User: The target is the class 2 lysyl-tRNA synthetase from Ectothiorhodospira, possibly just one domain of it.

Target sequence: MDKSRLYRHAKELRQQSTDAENLLWYHLRGRRMWGLKFRRQKVIGPYIVDFVCIEAGLIIEADGGQHADRCLRDSERSAFLEQRGFEVLRFWNHEILLETECVLRQIWEVLDRRG

Starting nanobody, numbered sequentially like the target: QVQLVESGGGLVQAGGSLRLSCAASGRTLSRYSVGWFRQAPGKEREIVGAISGGEDTTYYADSVRGRVTISRDYAQNTVYLQMNSLKPEDTAVYYCAATPFGYRGITTSPSSYFYWGQGTQVTVSS

Folding the sequences together gives this model.
């Protein structure tokens, strides 16, 4: 895979935001959660992840259903990321928008456990 | 996990002062924001004030501004709410709460606070 095309595509995805991704980013940006630094649309290997905290080894992915075929590749993607020390949390966009507190509590529970 | 225990409540005359304590165990509160909330009978729980994780930035609700001070004792893992010039309308159960959110900032929504104490009663007689 051409890394130059991957990086340009990642930049385009950062400019193409959804309401759910923006709401989640609002809560994660600026070290707002326990002083931890999250980054969005980060390239890790052959993948672009929605959000990542490298310090904690946590990746968070929002899914709006417009990426329905991503489910067919989830096990391969997860195995790659997990082999590199990341835990992957996935939320539907409607969970983020309608059950925001629950999503944030689940994120914190993983961060708390991982230290 | 962090456990929070409030203390220092009681009966006080209007115009008096009271200091509430929120002692934590399980984890240090140093990176948590701590909020003080109160709930009077028949009313919704409301924020009184908060102190941020990291930099100890404080926030106070308009109804108590100028009459309360929140401070943190890192060595005792305790947050205090000093209340002065108390009024009968300050009568409520007071709760401390902690959240990993609001690090170097303040969050005021009760739904953003993950850990809650059991509460301590404050009664201000006229």

Reply: However plausible they look, all the structures and binding effects here are computed predictions, not measurements.

User: The first variant is R31T+G102P. The binder's R31, in CDR1, lies against target W34 and hydrogen-bonds to its backbone, while G102, in CDR3, pairs backbone to backbone with target R32. What happens?

Reply: By the model, it is much less likely to bind than the start, and it has no reliable placement on the target. Threonine has little of arginine's reach, and proline lacks a backbone NH and restricts the loop, so either could be responsible.

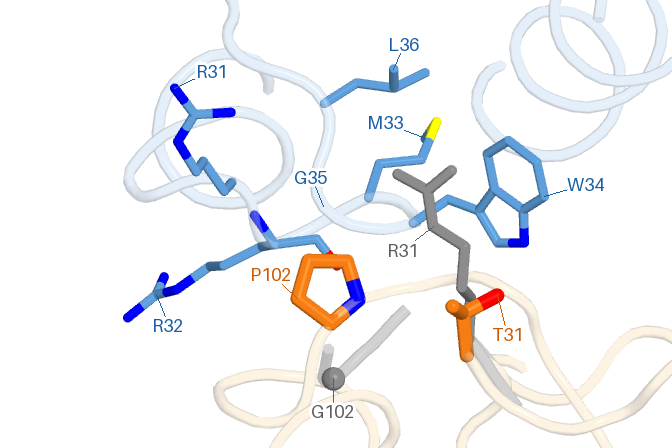
R31T+G102P laid onto the earlier pose near target R32 and W34, with old side chains gray, new ones orange and target residues blue. In every panel, a dashed line is a polar contact in that particular model; the text goes by what most predictions agree on, which may be fewer bonds.

User: What about D56G+F101L? The binder's D56, in CDR2, has no lasting target contact, and F101, in CDR3, rests against target M33 and L104.

Reply: This variant is more likely to bind, the model says, and becomes the running best. L101 keeps the same partners, and G56 stays out of contact. Binder Y115 now leans on target W108, and a backbone hydrogen bond to target R105 passes from binder Y113 to F114. Leucine may fit the hydrophobic patch more comfortably, though its effect can't be separated from that of G56.

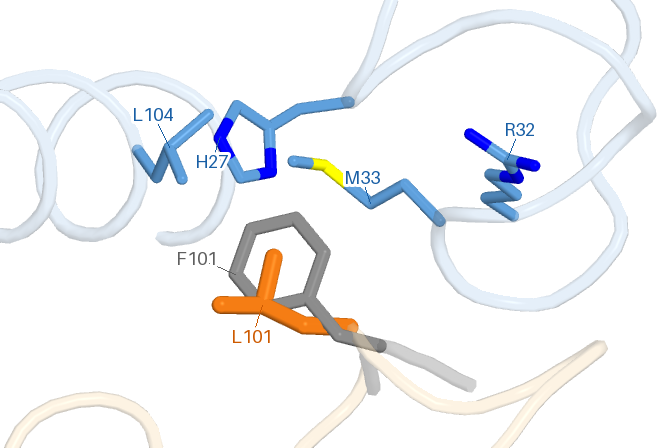
F101L beside target M33 and L104.

User: Next is S111F+Y115S, both in CDR3. S111 only grazes target E101 and R105, while Y115 sits against target W108 and hydrogen-bonds to it.

Reply: The model finds it far less likely to bind than the running best and cannot settle on a pose. Serine probably can't replace the tyrosine's contact with W108, and phenylalanine may be too bulky and greasy beside the charged target residues.

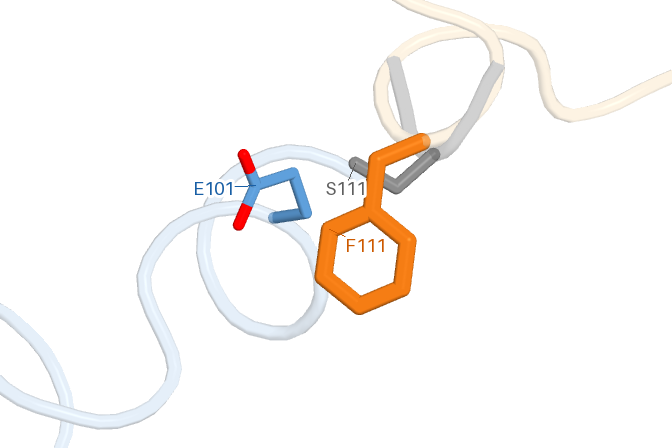
S111F laid onto the earlier pose near target E101.

User: And T99S+G105V? Neither of these CDR3 residues touches the target consistently.

Reply: Binding becomes more likely in the model, so both replacements join the running best. V105 now rests against target R32, S99 makes no steady contact, and the backbone bond to target R105 returns from binder F114 to Y113. Valine may help by covering the nonpolar stretch of the arginine side chain, although S99 could also affect the loop's shape.

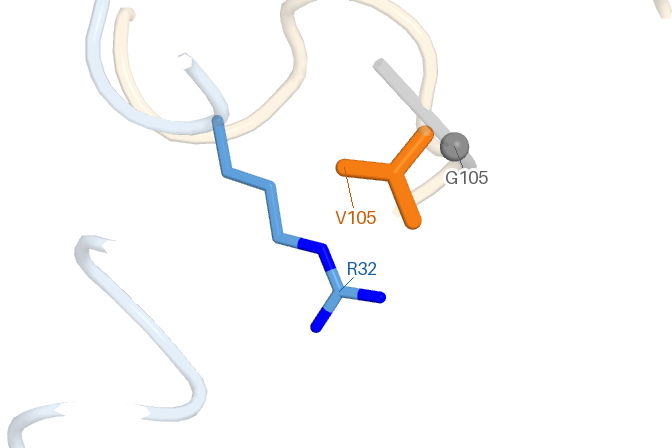
G105V beside target R32.

User: How does L101F+F114Y fare? L101 touches target M33 and L104, and F114, in CDR3, lies against target L104, R105 and W108.

Reply: It is much less likely to bind, by the model. F101 keeps leucine's partners, but Y114 retains only R105 and W108, and binder Y113 loses its backbone bond to R105. The added hydroxyl may push the ring away from target L104. Restoring F101 could contribute too, and these modest contact changes don't fully explain so large a drop.

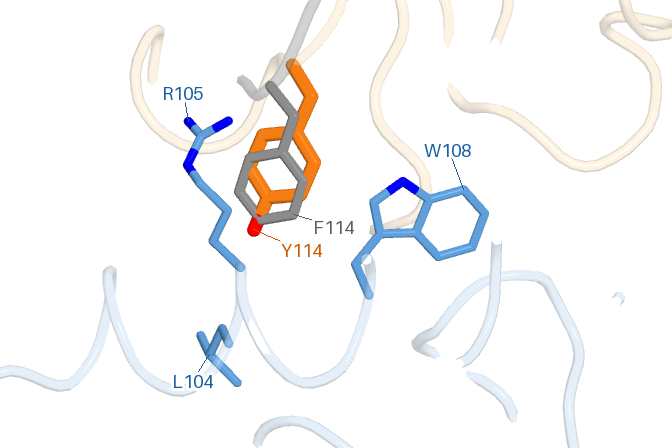
F114Y among target L104, R105 and W108.

User: Now P100V+Y103W, in CDR3. P100 touches target W34 and W108 and pairs with the backbone of W34. Y103 contacts target R31, R32, W34 and G35, and pairs with the backbone of R32.

Reply: The predicted chance of binding falls sharply, and no dependable pose emerges. Proline may hold the loop in shape for backbone pairing while fitting against both tryptophans. Valine would loosen that arrangement, and the larger ring at 103 may crowd the target's loop.

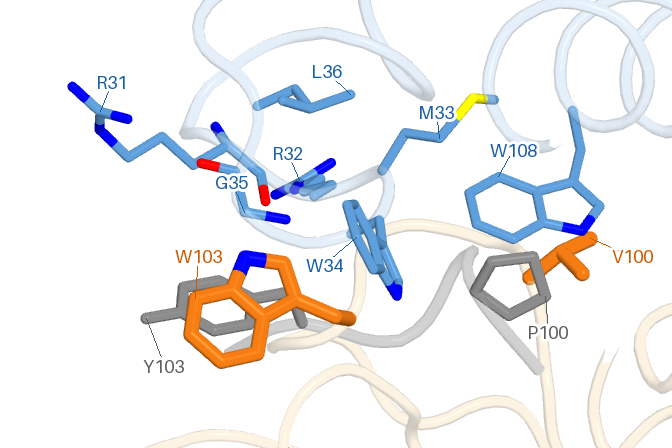
P100V+Y103W laid onto the earlier pose near target R32, W34, G35 and W108.

User: What of L101Y+V105T? L101 sits against target M33 and L104, and V105 against target R32.

Reply: The model rates this variant far less likely to bind. Y101 leaves leucine's partners to touch and hydrogen-bond with target H27, and T105 only brushes R32. Binder P100 picks up target M33, but F114 loses target L104. Both replacements add a hydroxyl where nonpolar contact seems useful, and the new hydrogen bond apparently doesn't compensate.

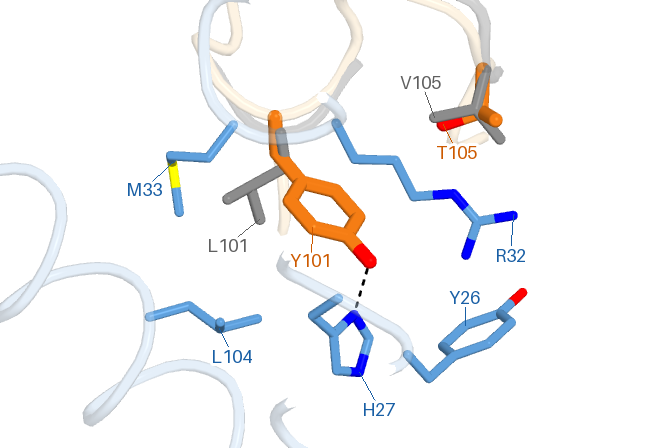
L101Y+V105T near target H27, R32, M33 and L104.

User: Then comes P100M+Y103F. P100 lies against target W34 and W108, Y103 against the target loop from R31 to G35, and both make backbone hydrogen bonds.

Reply: This one is much less likely to bind, according to the model, which cannot place it with confidence. Y103F removes only a hydroxyl, whereas P100M swaps a rigid ring for a long, flexible chain. That makes losing proline a reasonable suspect, but neither replacement appears alone.

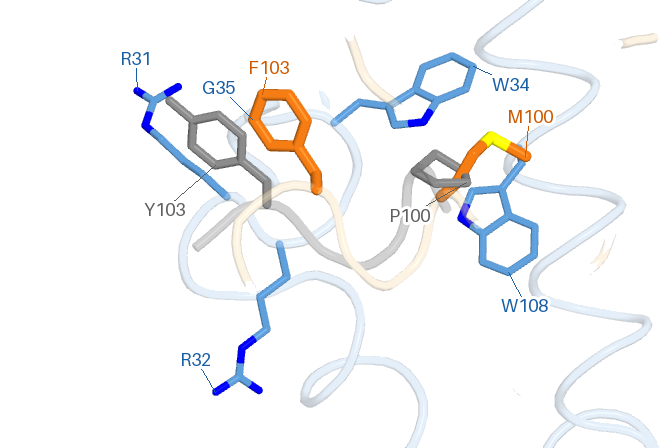
P100M+Y103F near target R32, W34, G35 and W108.

User: What does S111K+F114I do? In the running best, S111 hydrogen-bonds to target E101 and makes a backbone bond with target R105. F114 covers target L104, R105 and W108.

Reply: It leaves the nanobody far less likely to bind in the model, with its position uncertain. Lysine could in principle pair with E101, but it is much longer than serine and brings positive charge near R105. Isoleucine lacks the flat face that phenylalanine presents to this helix.

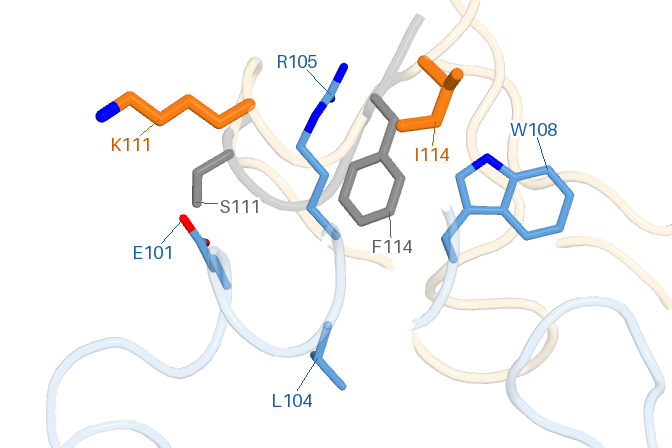
S111K+F114I near target E101, L104, R105 and W108.

User: How about S33A+R104S+P110R? The binder's S33, in CDR1, and P110, in CDR3, have no steady contacts. Its R104, also in CDR3, sits close to the like-charged target R31.

Reply: By the model, this variant is more likely to bind, and it takes over as the running best. S104 hydrogen-bonds to the backbone of target G30 and R32. A33 and R110 make no steady contact, and binder Y103 stops resting against R32 while keeping their backbone pairing. Exchanging charge repulsion for hydrogen bonds is the likeliest explanation, though all three replacements arrive together.

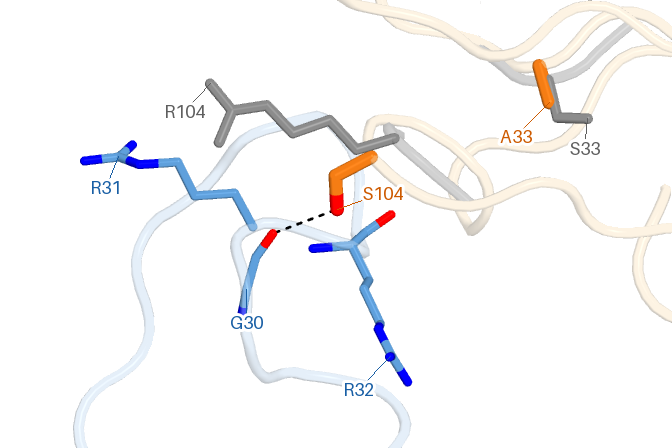
R104S and S33A, with target G30, R31 and R32.

User: Next, Y32V+L101W+F114E. The binder's Y32, in CDR1, touches target W34 and W108. L101 touches target M33 and L104, and F114 meets target L104, R105 and W108.

Reply: Binding is far less likely, the model predicts, and it finds no trustworthy pose. Valine removes an aromatic ring from beside the tryptophans, W101 may overfill leucine's space, and glutamate puts charge on a largely hydrophobic surface, even with R105 nearby. Any of these could matter.

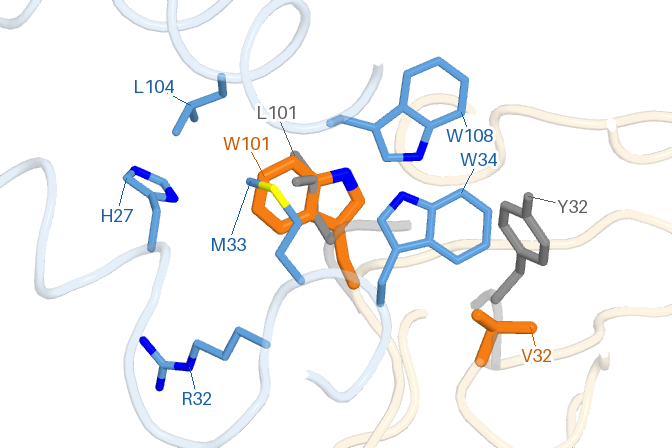
L101W and Y32V near target M33, W34, L104 and W108.

User: And Y32V+Y103W? Binder Y32 lies against target W34 and W108, while Y103 touches target W34 and G35 and pairs with the backbone of target R32.

Reply: The model makes this much less likely to bind than the running best, again without a clear pose. Both tyrosines border W34, so shrinking one and enlarging the other may spoil the fit around it. Each replacement has appeared in another unfavorable variant, but never alone.

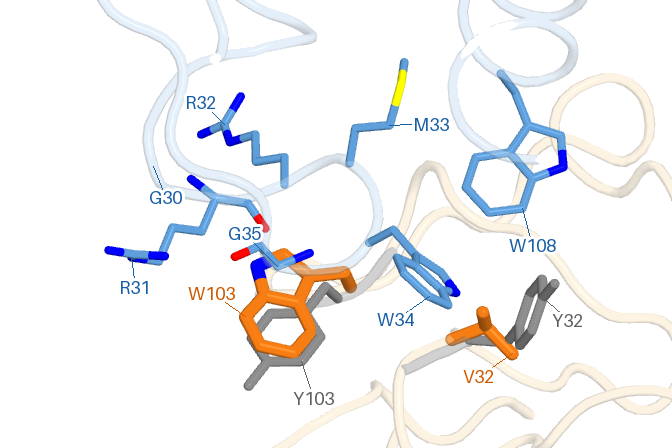
Y32V+Y103W laid onto the earlier pose around target W34, G35 and W108.

User: What happens with R31L+S104M? Binder R31 lies along target W34 and bonds to its backbone, and S104 bonds to the backbone of target G30 and R32.

Reply: The variant is far less likely to bind, by the model, and its placement is unresolved. Neither leucine nor methionine can donate a side-chain hydrogen bond, which probably leaves the target's exposed backbone without suitable partners.

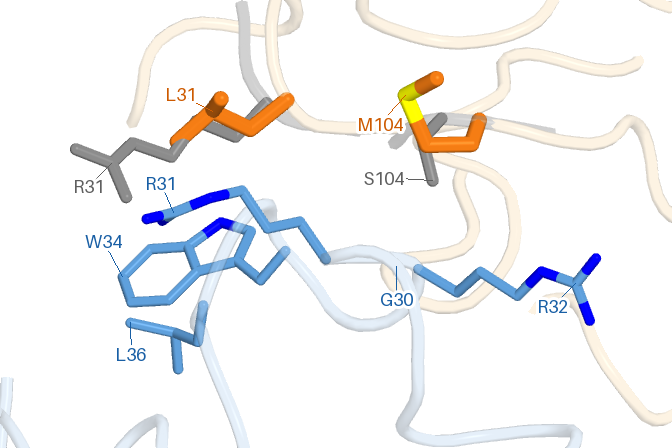
R31L+S104M near target G30, R32 and W34.

User: What about R31M+F114R? Binder R31 contacts target W34 and its backbone, and F114 sits against target L104, R105 and W108.

Reply: The modelled likelihood of binding drops steeply, with no convincing pose. Methionine keeps much of arginine's length but none of its hydrogen-bond donors. Arginine at 114 would bring positive charge beside target R105, so there is a plausible cost at both sites.

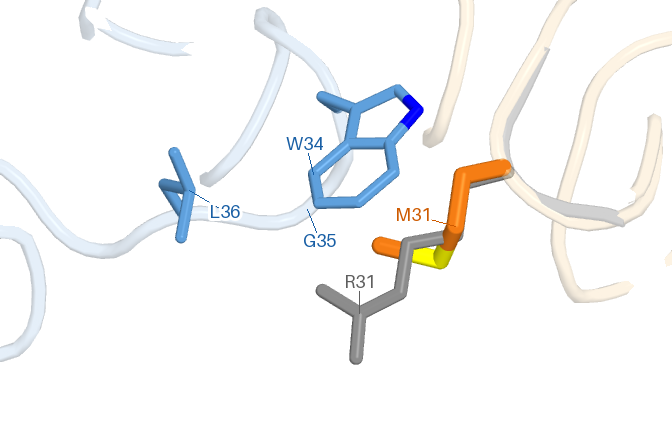
R31M laid onto the earlier pose near target W34, G35 and L36.

User: Now S104N+F114L. S104 bonds to the backbone of target G30 and R32, and F114 spans target L104, R105 and W108.

Reply: The model judges it much less likely to bind. N104 keeps only the bond to G30, L114 touches only W108, and binder Y113 loses its backbone bond to R105. Both replacements preserve the general chemistry, so shape may be the issue: asparagine seems too long for serine's place, and leucine too small to span the helix surface.

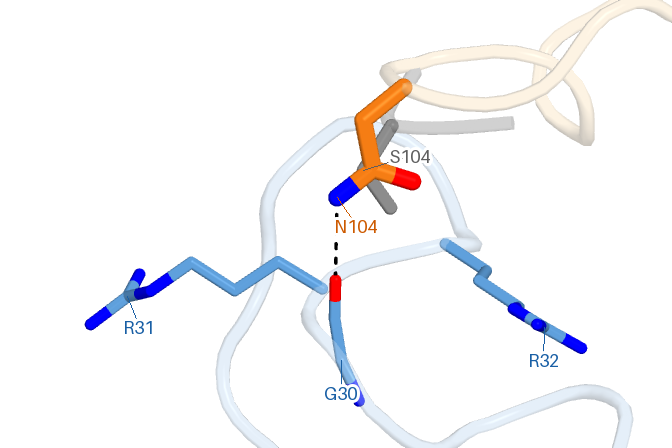
S104N beside target G30, R31 and R32.

User: And Y103H+Y113F? Y103 touches target W34 and G35 and pairs with the backbone of target R32. Y113, in CDR3, makes a backbone hydrogen bond with target R105.

Reply: It is less likely to bind, by the model, so the running best stays. H103 keeps those contacts and adds a hydrogen bond to the backbone of target R31. F113 only skims R105, while binder Y115 gains contact with target W108. The lost bond to R105 may outweigh the gains, though the contacts don't show why removing a hydroxyl would break it.

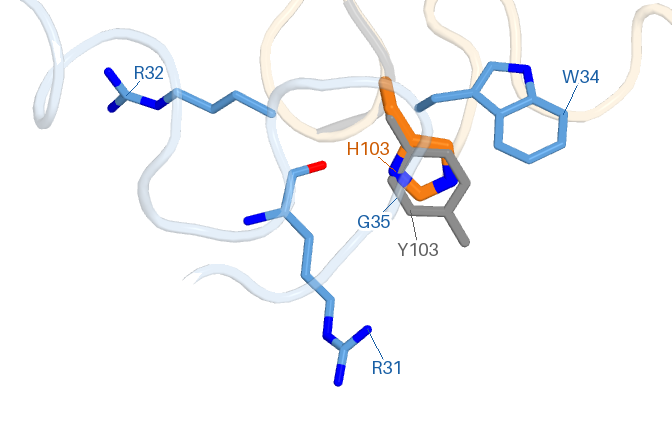
Y103H near target R31, R32, W34 and G35.

User: Which design is best overall, and what does this target want from a binder?

Reply: The best carries S33A+D56G+T99S+F101L+R104S+G105V+P110R. By the model, it is far more likely to bind than the start, and its interface is predicted with confidence.

Final sequence: QVQLVESGGGLVQAGGSLRLSCAASGRTLSRYAVGWFRQAPGKEREIVGAISGGEGTTYYADSVRGRVTISRDYAQNTVYLQMNSLKPEDTAVYYCAASPLGYSVITTSRSSYFYWGQGTQVTVSS

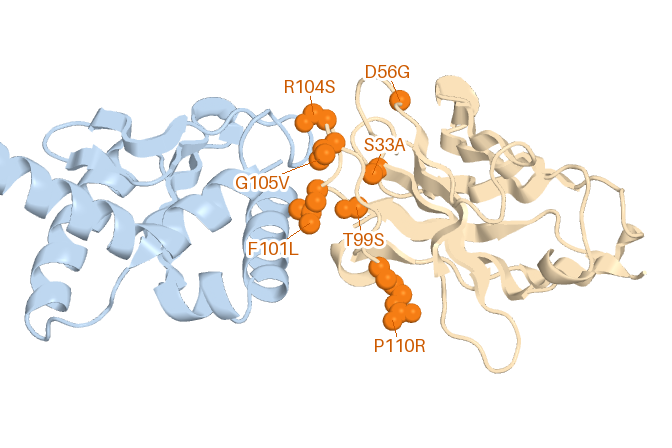
The whole final complex, with the target pale blue, the binder pale orange and side chains that differ from the start as orange spheres.

The predictions favor a binder that grips the target's G30 to G35 loop and the nearby helix bearing E101, L104, R105 and W108. Along the loop, binder P100, G102 and Y103 pair backbone to backbone with the target, a small polar S104 supplies hydrogen bonds, and a nonpolar V105 covers target R32. Binder R31, with its long hydrogen-bonding side chain, and the aromatic Y32 and Y103 surround target W34.

Toward the helix, they favor a medium-sized hydrophobic residue at binder position 101, a small hydrogen-bonding serine at 111, phenylalanine at 114 and tyrosine at 115 for target W108, along with Y113's backbone bond to target R105. Binder Q1 and R27 hold target D112, though neither is varied here.

They disfavor positive charge at binder position 104, bulk at 101 or 111, polar or smaller residues at 114, and giving up binder R31, P100 or G102. Because every variant combines replacements, these preferences are inferred from patterns, with no single residue's effect isolated.